How do you grip a protein surface where acidic side chains surround greasy patches and an exposed strand? Burying a carboxylate costs it its water, so a binder must manage charge, shape and backbone hydrogen bonds together. Our target is the ribonuclease E inhibitor RraB from Thalassotalea euphylliae, and our binder is a nanobody. Nothing here is measured: every structure and every effect on binding is a model's prediction.

The target: MSFPNDETGNVLQEMQQAGIELNEMHDVVFFQLFEQKAQAEQLVAHLQAVAPDMVVELHPDETPNVWDVDCTVRMVPSYEGIVAQEAEFEQLAAKFSGYNDGWGIEA

The starting nanobody: QVQLVESGGGLVQSGDSLRLSCTASGRTLLFNGMGWYRQAPGKRRELVADINLAGKTNYADSVKGRFTISRDNTKDTVYLQMNSLKPEDTAVYYCNAIRPITRRRYWGKGTQVTVSS

Computed backbone of the complex, before any changes:
């Protein structure tokens, strides 16, 4: 399977080369950052309302005064799926003054 | 939350070998890269070796031919085999992991390696 030659595609290519079955369901964690806990709590409350089955965790970051919201999505991690989910989280985080901070596949 | 835990440090003599290991715990991710840095007293933390998910390695010139990095993706663990140790290898060795896209780095607390002459 070939992937586009960009950062996301290169990561997926490396995962495939490492033997990860990218055509199967995985728990994919999408990370969001906030500079105020109340803003992070607003995203969590929103997600609890619109996506009640999503696993969402809020915790302090190692960087002082930074808060993480970790959103776990069970999905097939196709290139198009990852890009679409990142774009959706980028818009949602921005509504509450947060930012995307990447993603990872849970082992 | 991701936590990296190093082990395998200690006091050895010049010419000895050590094997460091570092395991991710808490949230277990398929990290884009894992590696080892070291910091001697009064010096900057420096890259020793790193390895990506596909197994491609990179080494500092000072350790090439003596150190070997490897990883076990099934255990979320990275290893550093250190052969022909020298007193100048004395440092705290830190494990590092990087997740995709943002290059967010996770660091261990470090393990001391001391090489006596």
């Amino acid at each position: 399977m070939s992937f586009p030659n960009d950062e996301t595609g290169n990561v997926l290519q490396e995962m495939q080369q490492a033997g990860i079955e990218l055509n199967e369901m995985h728990d994919v964690v999408f990370f969001q950052l906030f500079e105020q806990k109340a803003q992070a709590e607003q995203l969590v409350a929103h997600l609890q309302a619109v996506a009640p089955d999503m696993v969402v965790e809020l915790h302090p970051d190692e960087t002082p005064n930074v808060w993480d919201v970790d959103c776990t999505v069970r999905m097939v991690p196709s290139y198009e799926g990852i890009v679409a989910q990142e774009a959706e989280f980028e818009q949602l985080a921005a509504k509450f003054s947060g930012y995307n901070d990447g993603w990872g596949i849970e082992a | 939350q991701v936590q990296l835990v190093e082990s395998g440090g200690g006091l050895v003599q010049s010419g000895d070998s050590l094997r460091l290991s570092c395991t991710a715990s808490g949230r277990t991710l398929l990290f884009n890269g894992m590696g080892w840095y070291r910091q001697a007293p009064g010096k900057r933390r420096e890259l020793v070796a790193d390895i990506n998910l596909a197994g491609k390695t990179n080494y500092a010139d000072s350790v090439k031919g003596r150190f070997t990095i490897s990883r076990d993706n099934t255990k979320d663990t990275v290893y550093l085999q250190m052969n022909s140790l020298k007193p100048e290898d004395t440092a705290v060795y830190y494990c590092n992991a990087i997740r995709p896209i943002t290059r967010r780095r996770y660091w261990g607390k470090g393990t001391q390696v001391t090489v006596s002459s």

Numbering runs sequentially along each chain, with no antibody scheme. Mutations are always in the binder, and I will flag target residues as such. Each step is compared with the incumbent, the best design so far.

## Step 1: Positions 28 and 53

Thr28Met + Leu53Tyr, placed in the starting design, seems strongly unfavorable to predicted binding. Thr28, in CDR1, shares a backbone hydrogen bond with target Ala107, while Leu53, in CDR2, rests against target Met15 and Ala18. Both side chains grow, but the variant cannot be placed reliably, so we cannot blame either one.

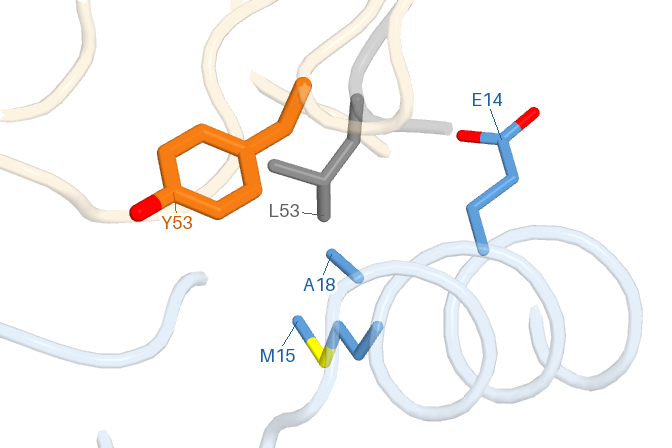
Leu53Tyr near target Glu14, Met15 and Ala18, with the old side chain gray, the new one orange and target residues blue. In every panel, a dashed line is a polar contact in that particular model; some don't hold up in repeat predictions, and the text doesn't count them.

## Step 2: Position 102

After Thr102Arg, the binder is predicted to hold on about as tightly as the incumbent, which stays. Either side chain at this CDR3 position leans on target Asp101. The added charge finds no salt bridge, and binder Arg104 loses its pairing with target Asp68.

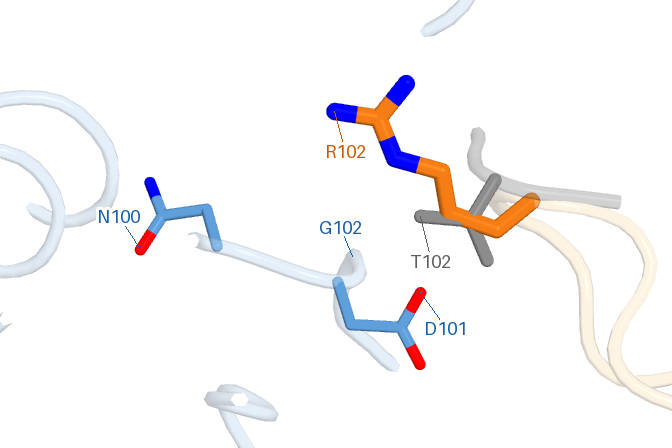
Thr102Arg near target Asn100, Asp101 and Gly102.

## Step 3: Positions 53 and 99

The Leu53Gln + Arg99Asp variant is a much weaker binder in the model. Arg99, in CDR3, lies against target Phe31 and pairs with target Asp101. No trustworthy pose emerges, but acid facing acid is a plausible cost, as is polar glutamine at leucine's greasy patch.

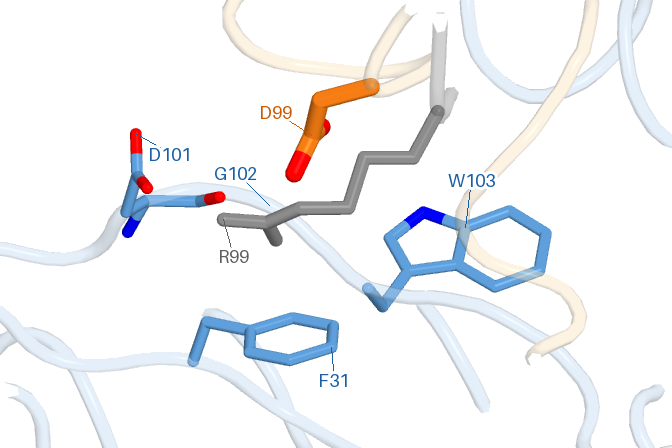
Arg99Asp, laid onto the earlier design's pose, near target Phe31, Asp101, Gly102 and Trp103.

## Step 4: Position 102 again

For Thr102Ser, predicted affinity rises, and we have a new incumbent. Serine keeps the hydroxyl, drops a methyl and still touches target Asp101. The contacts do not explain the gain.

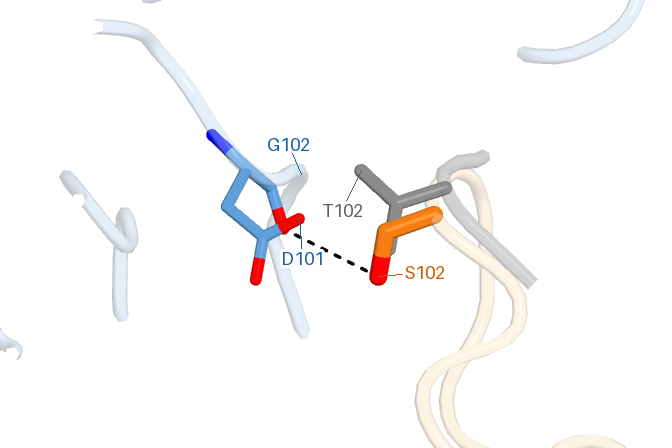
Thr102Ser beside target Asp101 and Gly102.

## Step 5: Positions 30 and 100

The prediction for Leu30Glu + Pro100Tyr is strongly unfavorable. Leu30, in CDR1, nestles among target Ile20, Ile105 and Ala107, its backbone bonded to that of Ile105. Pro100, in CDR3, meets target Val11. The new pose is uncertain; burying a charge or replacing a compact ring could each be responsible.

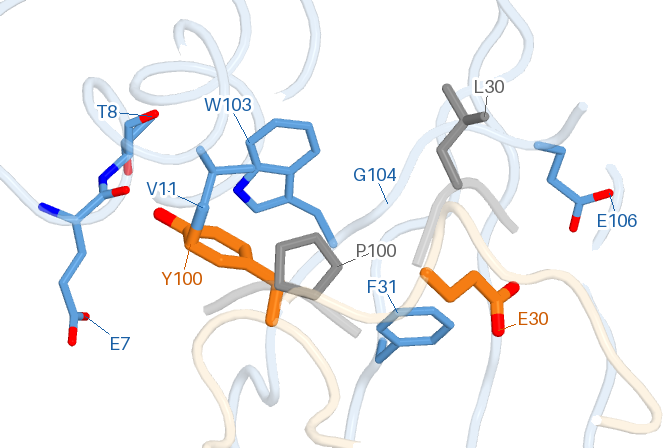
Leu30Glu + Pro100Tyr, with target Val11, Phe31, Trp103 and Glu106.

## Step 6: Positions 104 and 106

Arg104Lys + Tyr106Val leaves the modelled hold much looser. In CDR3, Arg104 touches target Leu33 and bridges target Asp61 and Asp101; lysine keeps only Asp61. Tyr106 grazes target Phe31, and valine merely brushes target Glu62. Perhaps charge alone cannot replace arginine's reach, though the mutations are not separated.

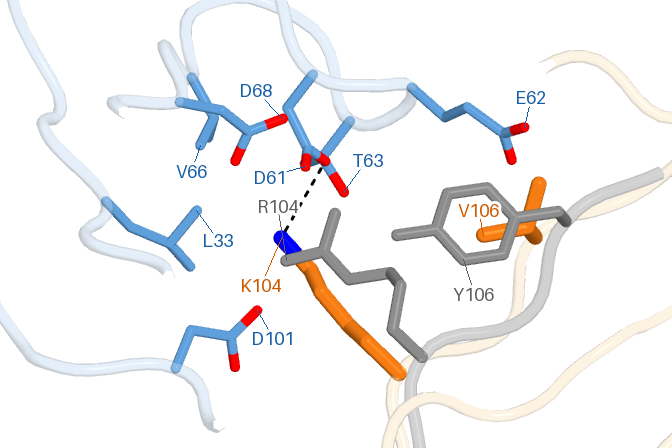
Arg104Lys + Tyr106Val near target Leu33, Asp61, Glu62 and Asp101.

## Step 7: Positions 53 and 100

It seems that Leu53Val + Pro100Asp is very unfavorable to predicted binding. Valine shortens the side chain reaching target Met15 and Ala18, and aspartate brings charge toward target Val11. Either could hurt, and there is no dependable pose to consult.

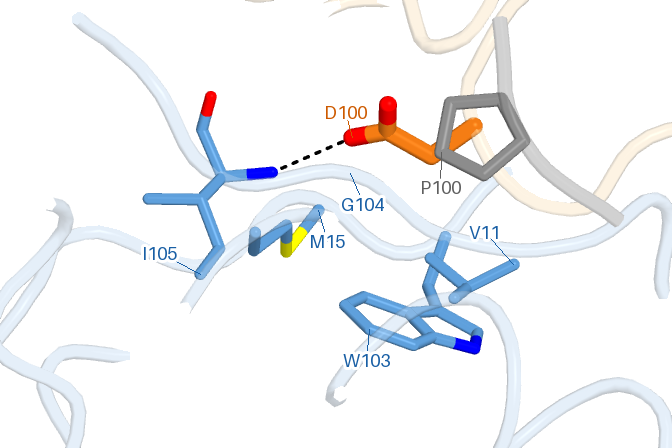
Pro100Asp near target Val11, Met15 and Trp103.

## Step 8: Positions 99 and 100

After Arg99Gly + Pro100Ala, the binder is expected to hold on far more loosely. The side chain that meets target Phe31 and Asp101 is gone, as is the ring against target Val11. The loop probably becomes floppier too, and the model settles on no clear arrangement.

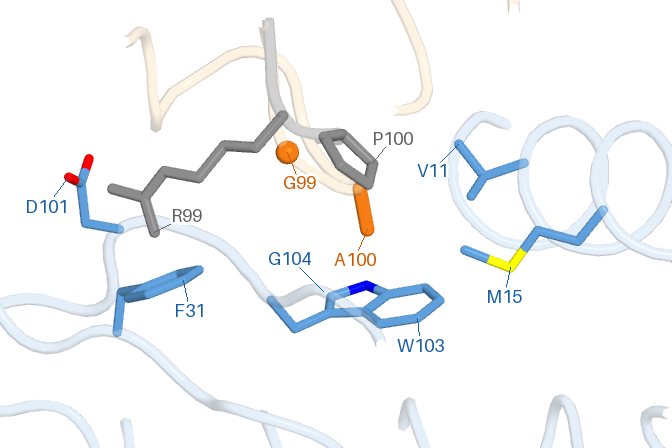
Arg99Gly + Pro100Ala near target Val11, Phe31, Asp101 and Trp103.

## Step 9: Positions 32 and 101

The Asn32Pro + Ile101Leu variant is a stronger predicted binder and becomes the incumbent. In CDR1, Asn32 only skims target Glu14, whereas proline settles against target Val11. In CDR3, leucine gives up isoleucine's packing with target Thr8, Gly102 and Trp103, stays against target Glu7, and gains backbone hydrogen bonds to Glu7 and Gly102.

Elsewhere, binder Asn52 now hydrogen-bonds to target Glu14, and the backbone of binder Arg103 to target Asp101. This suggests better-seated loops, with the credit belonging to the pair.

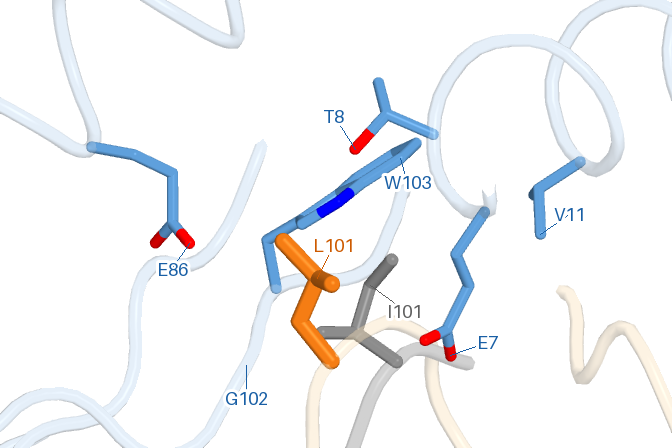
Ile101Leu among target Glu7, Thr8, Gly102 and Trp103.

## Step 10: Positions 29 and 53

For Leu29Phe + Leu53Phe, computed affinity rises, and we carry both forward. In CDR1, Leu29 touches target Phe31 and Gly104; phenylalanine extends this to target Val29, Ile105 and Glu106. At 53, the ring keeps target Glu14 and Met15 and also covers target Ala18 and Ile20.

Binder Arg27 leaves target Phe31 and gains a hydrogen bond to target Thr72. The broad rings probably fill these largely nonpolar patches better, though neither is tested alone.

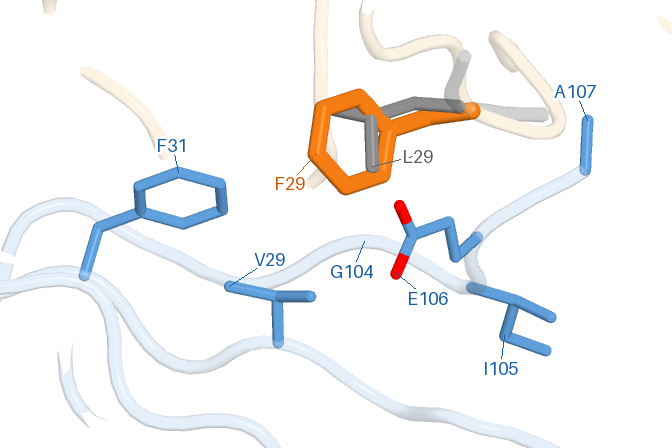
Leu29Phe against target Val29, Phe31, Gly104, Ile105 and Glu106.

## Step 11: Positions 27 and 104

The computed effect of Arg27Ser + Arg104Pro is strongly unfavorable. Arg27, in CDR1, forms salt bridges with target Glu57, Asp70 and Glu106, and Arg104 with target Asp61. Neither replacement can do so, a likely cost, although the variant's pose is unresolved.

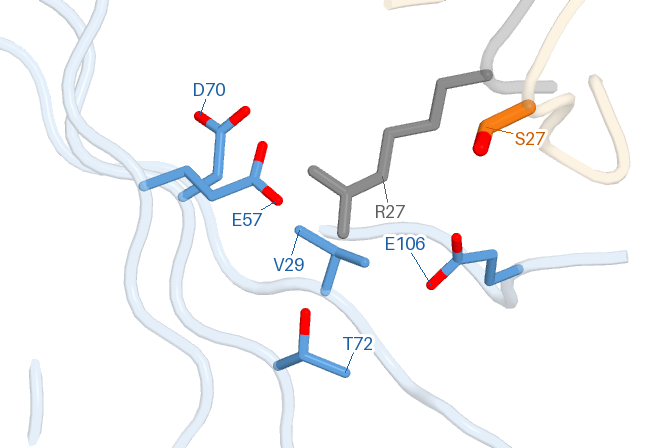
Arg27Ser near target Glu57, Asp70, Thr72 and Glu106.

## Step 12: Position 100 alone

Pro100Asp leaves the predicted hold looser. Proline now sits against target Val11 and Trp103, sharing a backbone hydrogen bond with the latter; aspartate hardly reaches Trp103. Binder Leu101 loses its bond to target Glu7, and binder Ser102 lets go of target Asp101. I infer that proline positions its neighbors as well.

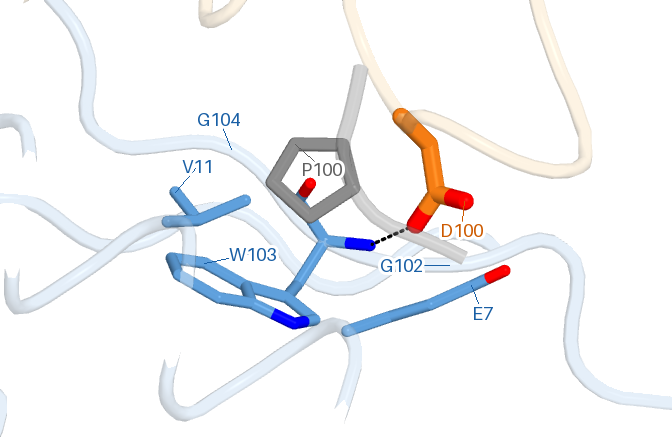
Pro100Asp near target Glu7, Val11 and Trp103.

## Step 13: Positions 101 and 104

It seems that Leu101Arg + Arg104Asn favors predicted binding, making this the incumbent. Arg101 preserves the backbone bonds to target Glu7 and Gly102 and adds a salt bridge with target Glu86. Asn104 trades a salt bridge with target Asp61 for hydrogen bonds to both Asp61 and Asp101. Net charge is unchanged, so placement probably matters, though we cannot divide the credit.

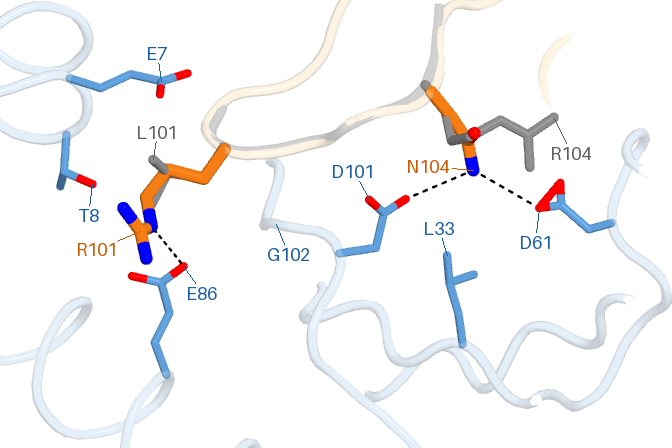
Leu101Arg + Arg104Asn, with target Glu7, Asp61, Glu86 and Asp101.

## Step 14: Positions 100 and 102

After Pro100Leu + Ser102Thr, the modelled binder holds on much more loosely. Leucine touches target Glu7 and Trp103 but loses target Val11 and the backbone bond to Trp103. Threonine keeps no stable contact where serine bonds to target Asp101. Binder Arg101 also releases target Glu7, suggesting a shifted loop.

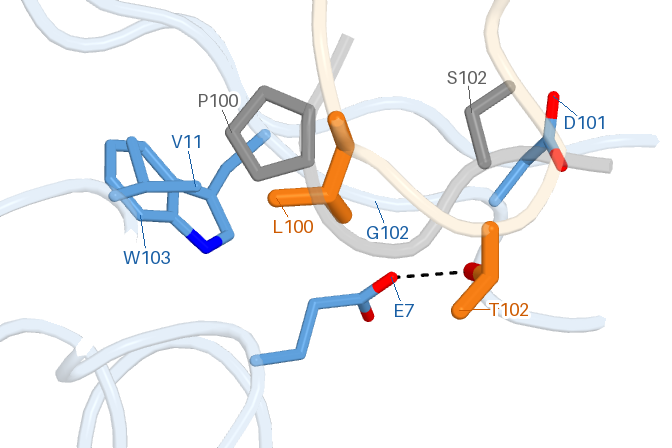
Pro100Leu + Ser102Thr near target Glu7, Val11, Asp101 and Trp103.

## Step 15: Another ring at 100

The Pro100His variant is predicted to be a weaker binder. Histidine keeps proline's contacts, reaches target Glu7 and Thr8, and adds hydrogen bonds to target Thr8 and Trp103. But binder Arg99 and Arg101 lose backbone-mediated bonds to target Asp101 and Glu7, respectively, and binder Leu30 leaves target Met15. Local gains apparently fail to repay losses elsewhere.

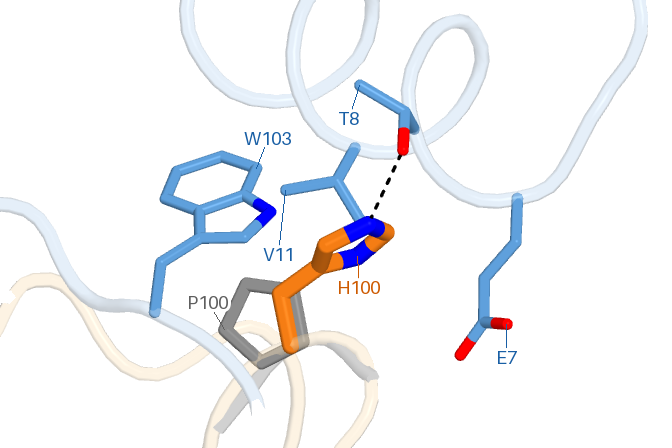
Pro100His among target Glu7, Thr8, Val11 and Trp103.

## Step 16: Positions 28 and 52

For Thr28Trp + Asn52Ala, predicted affinity falls sharply. Alanine cannot make the side-chain hydrogen bond from CDR2 to target Glu14, and bulky tryptophan might disturb the backbone pairing with target Ala107. Without a credible pose, both remain conjecture.

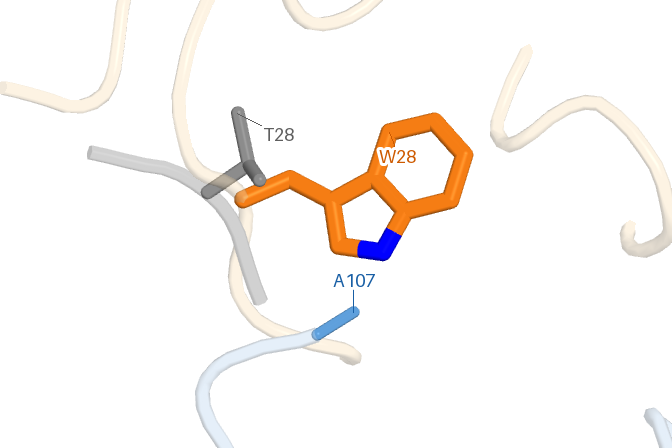
Thr28Trp beside target Ala107.

## What this target wants

The best design comes from step 13 and carries Leu29Phe + Asn32Pro + Leu53Phe + Ile101Arg + Thr102Ser + Arg104Asn. It is predicted to bind far better than the start, with a confidently modelled interface.

Its sequence: QVQLVESGGGLVQSGDSLRLSCTASGRTFLFPGMGWYRQAPGKRRELVADINFAGKTNYADSVKGRFTISRDNTKDTVYLQMNSLKPEDTAVYYCNAIRPRSRNRYWGKGTQVTVSS

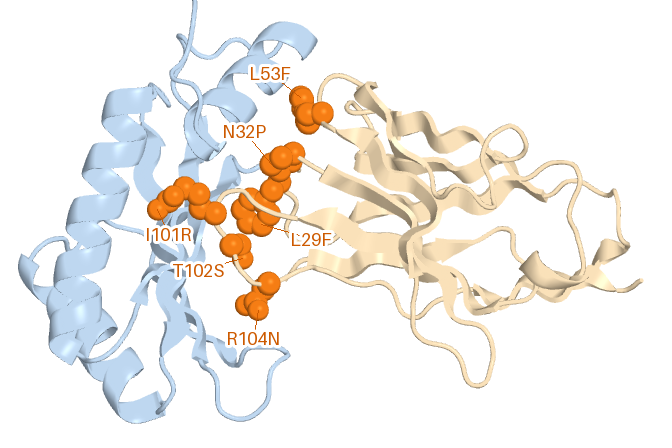
The final complex, target pale blue and binder pale orange, with side chains that differ from the start as orange spheres.

The predictions favor nonpolar side chains over the target's greasy patches: binder Phe29 on the sheet, Leu30 and Phe53 around target Met15 and Ile20, and Pro32 and Pro100 against target Val11. They favor arginines at binder 27, 99 and 101, each facing an acidic partner, and small polar groups at 52, 102 and 104 for target Glu14, Asp101 and Asp61. Backbone hydrogen bonds from binder 28, 30, 100 and 101 tie the loops down.

They disfavor replacing Pro100, which has the most direct evidence, and show no reward for extra charge at 102. More tentatively, since these come from paired mutations, avoid acids at 30 or 99, bulk at 28, smaller or more polar side chains at 53, and giving up Arg27, Arg99 or Asn52.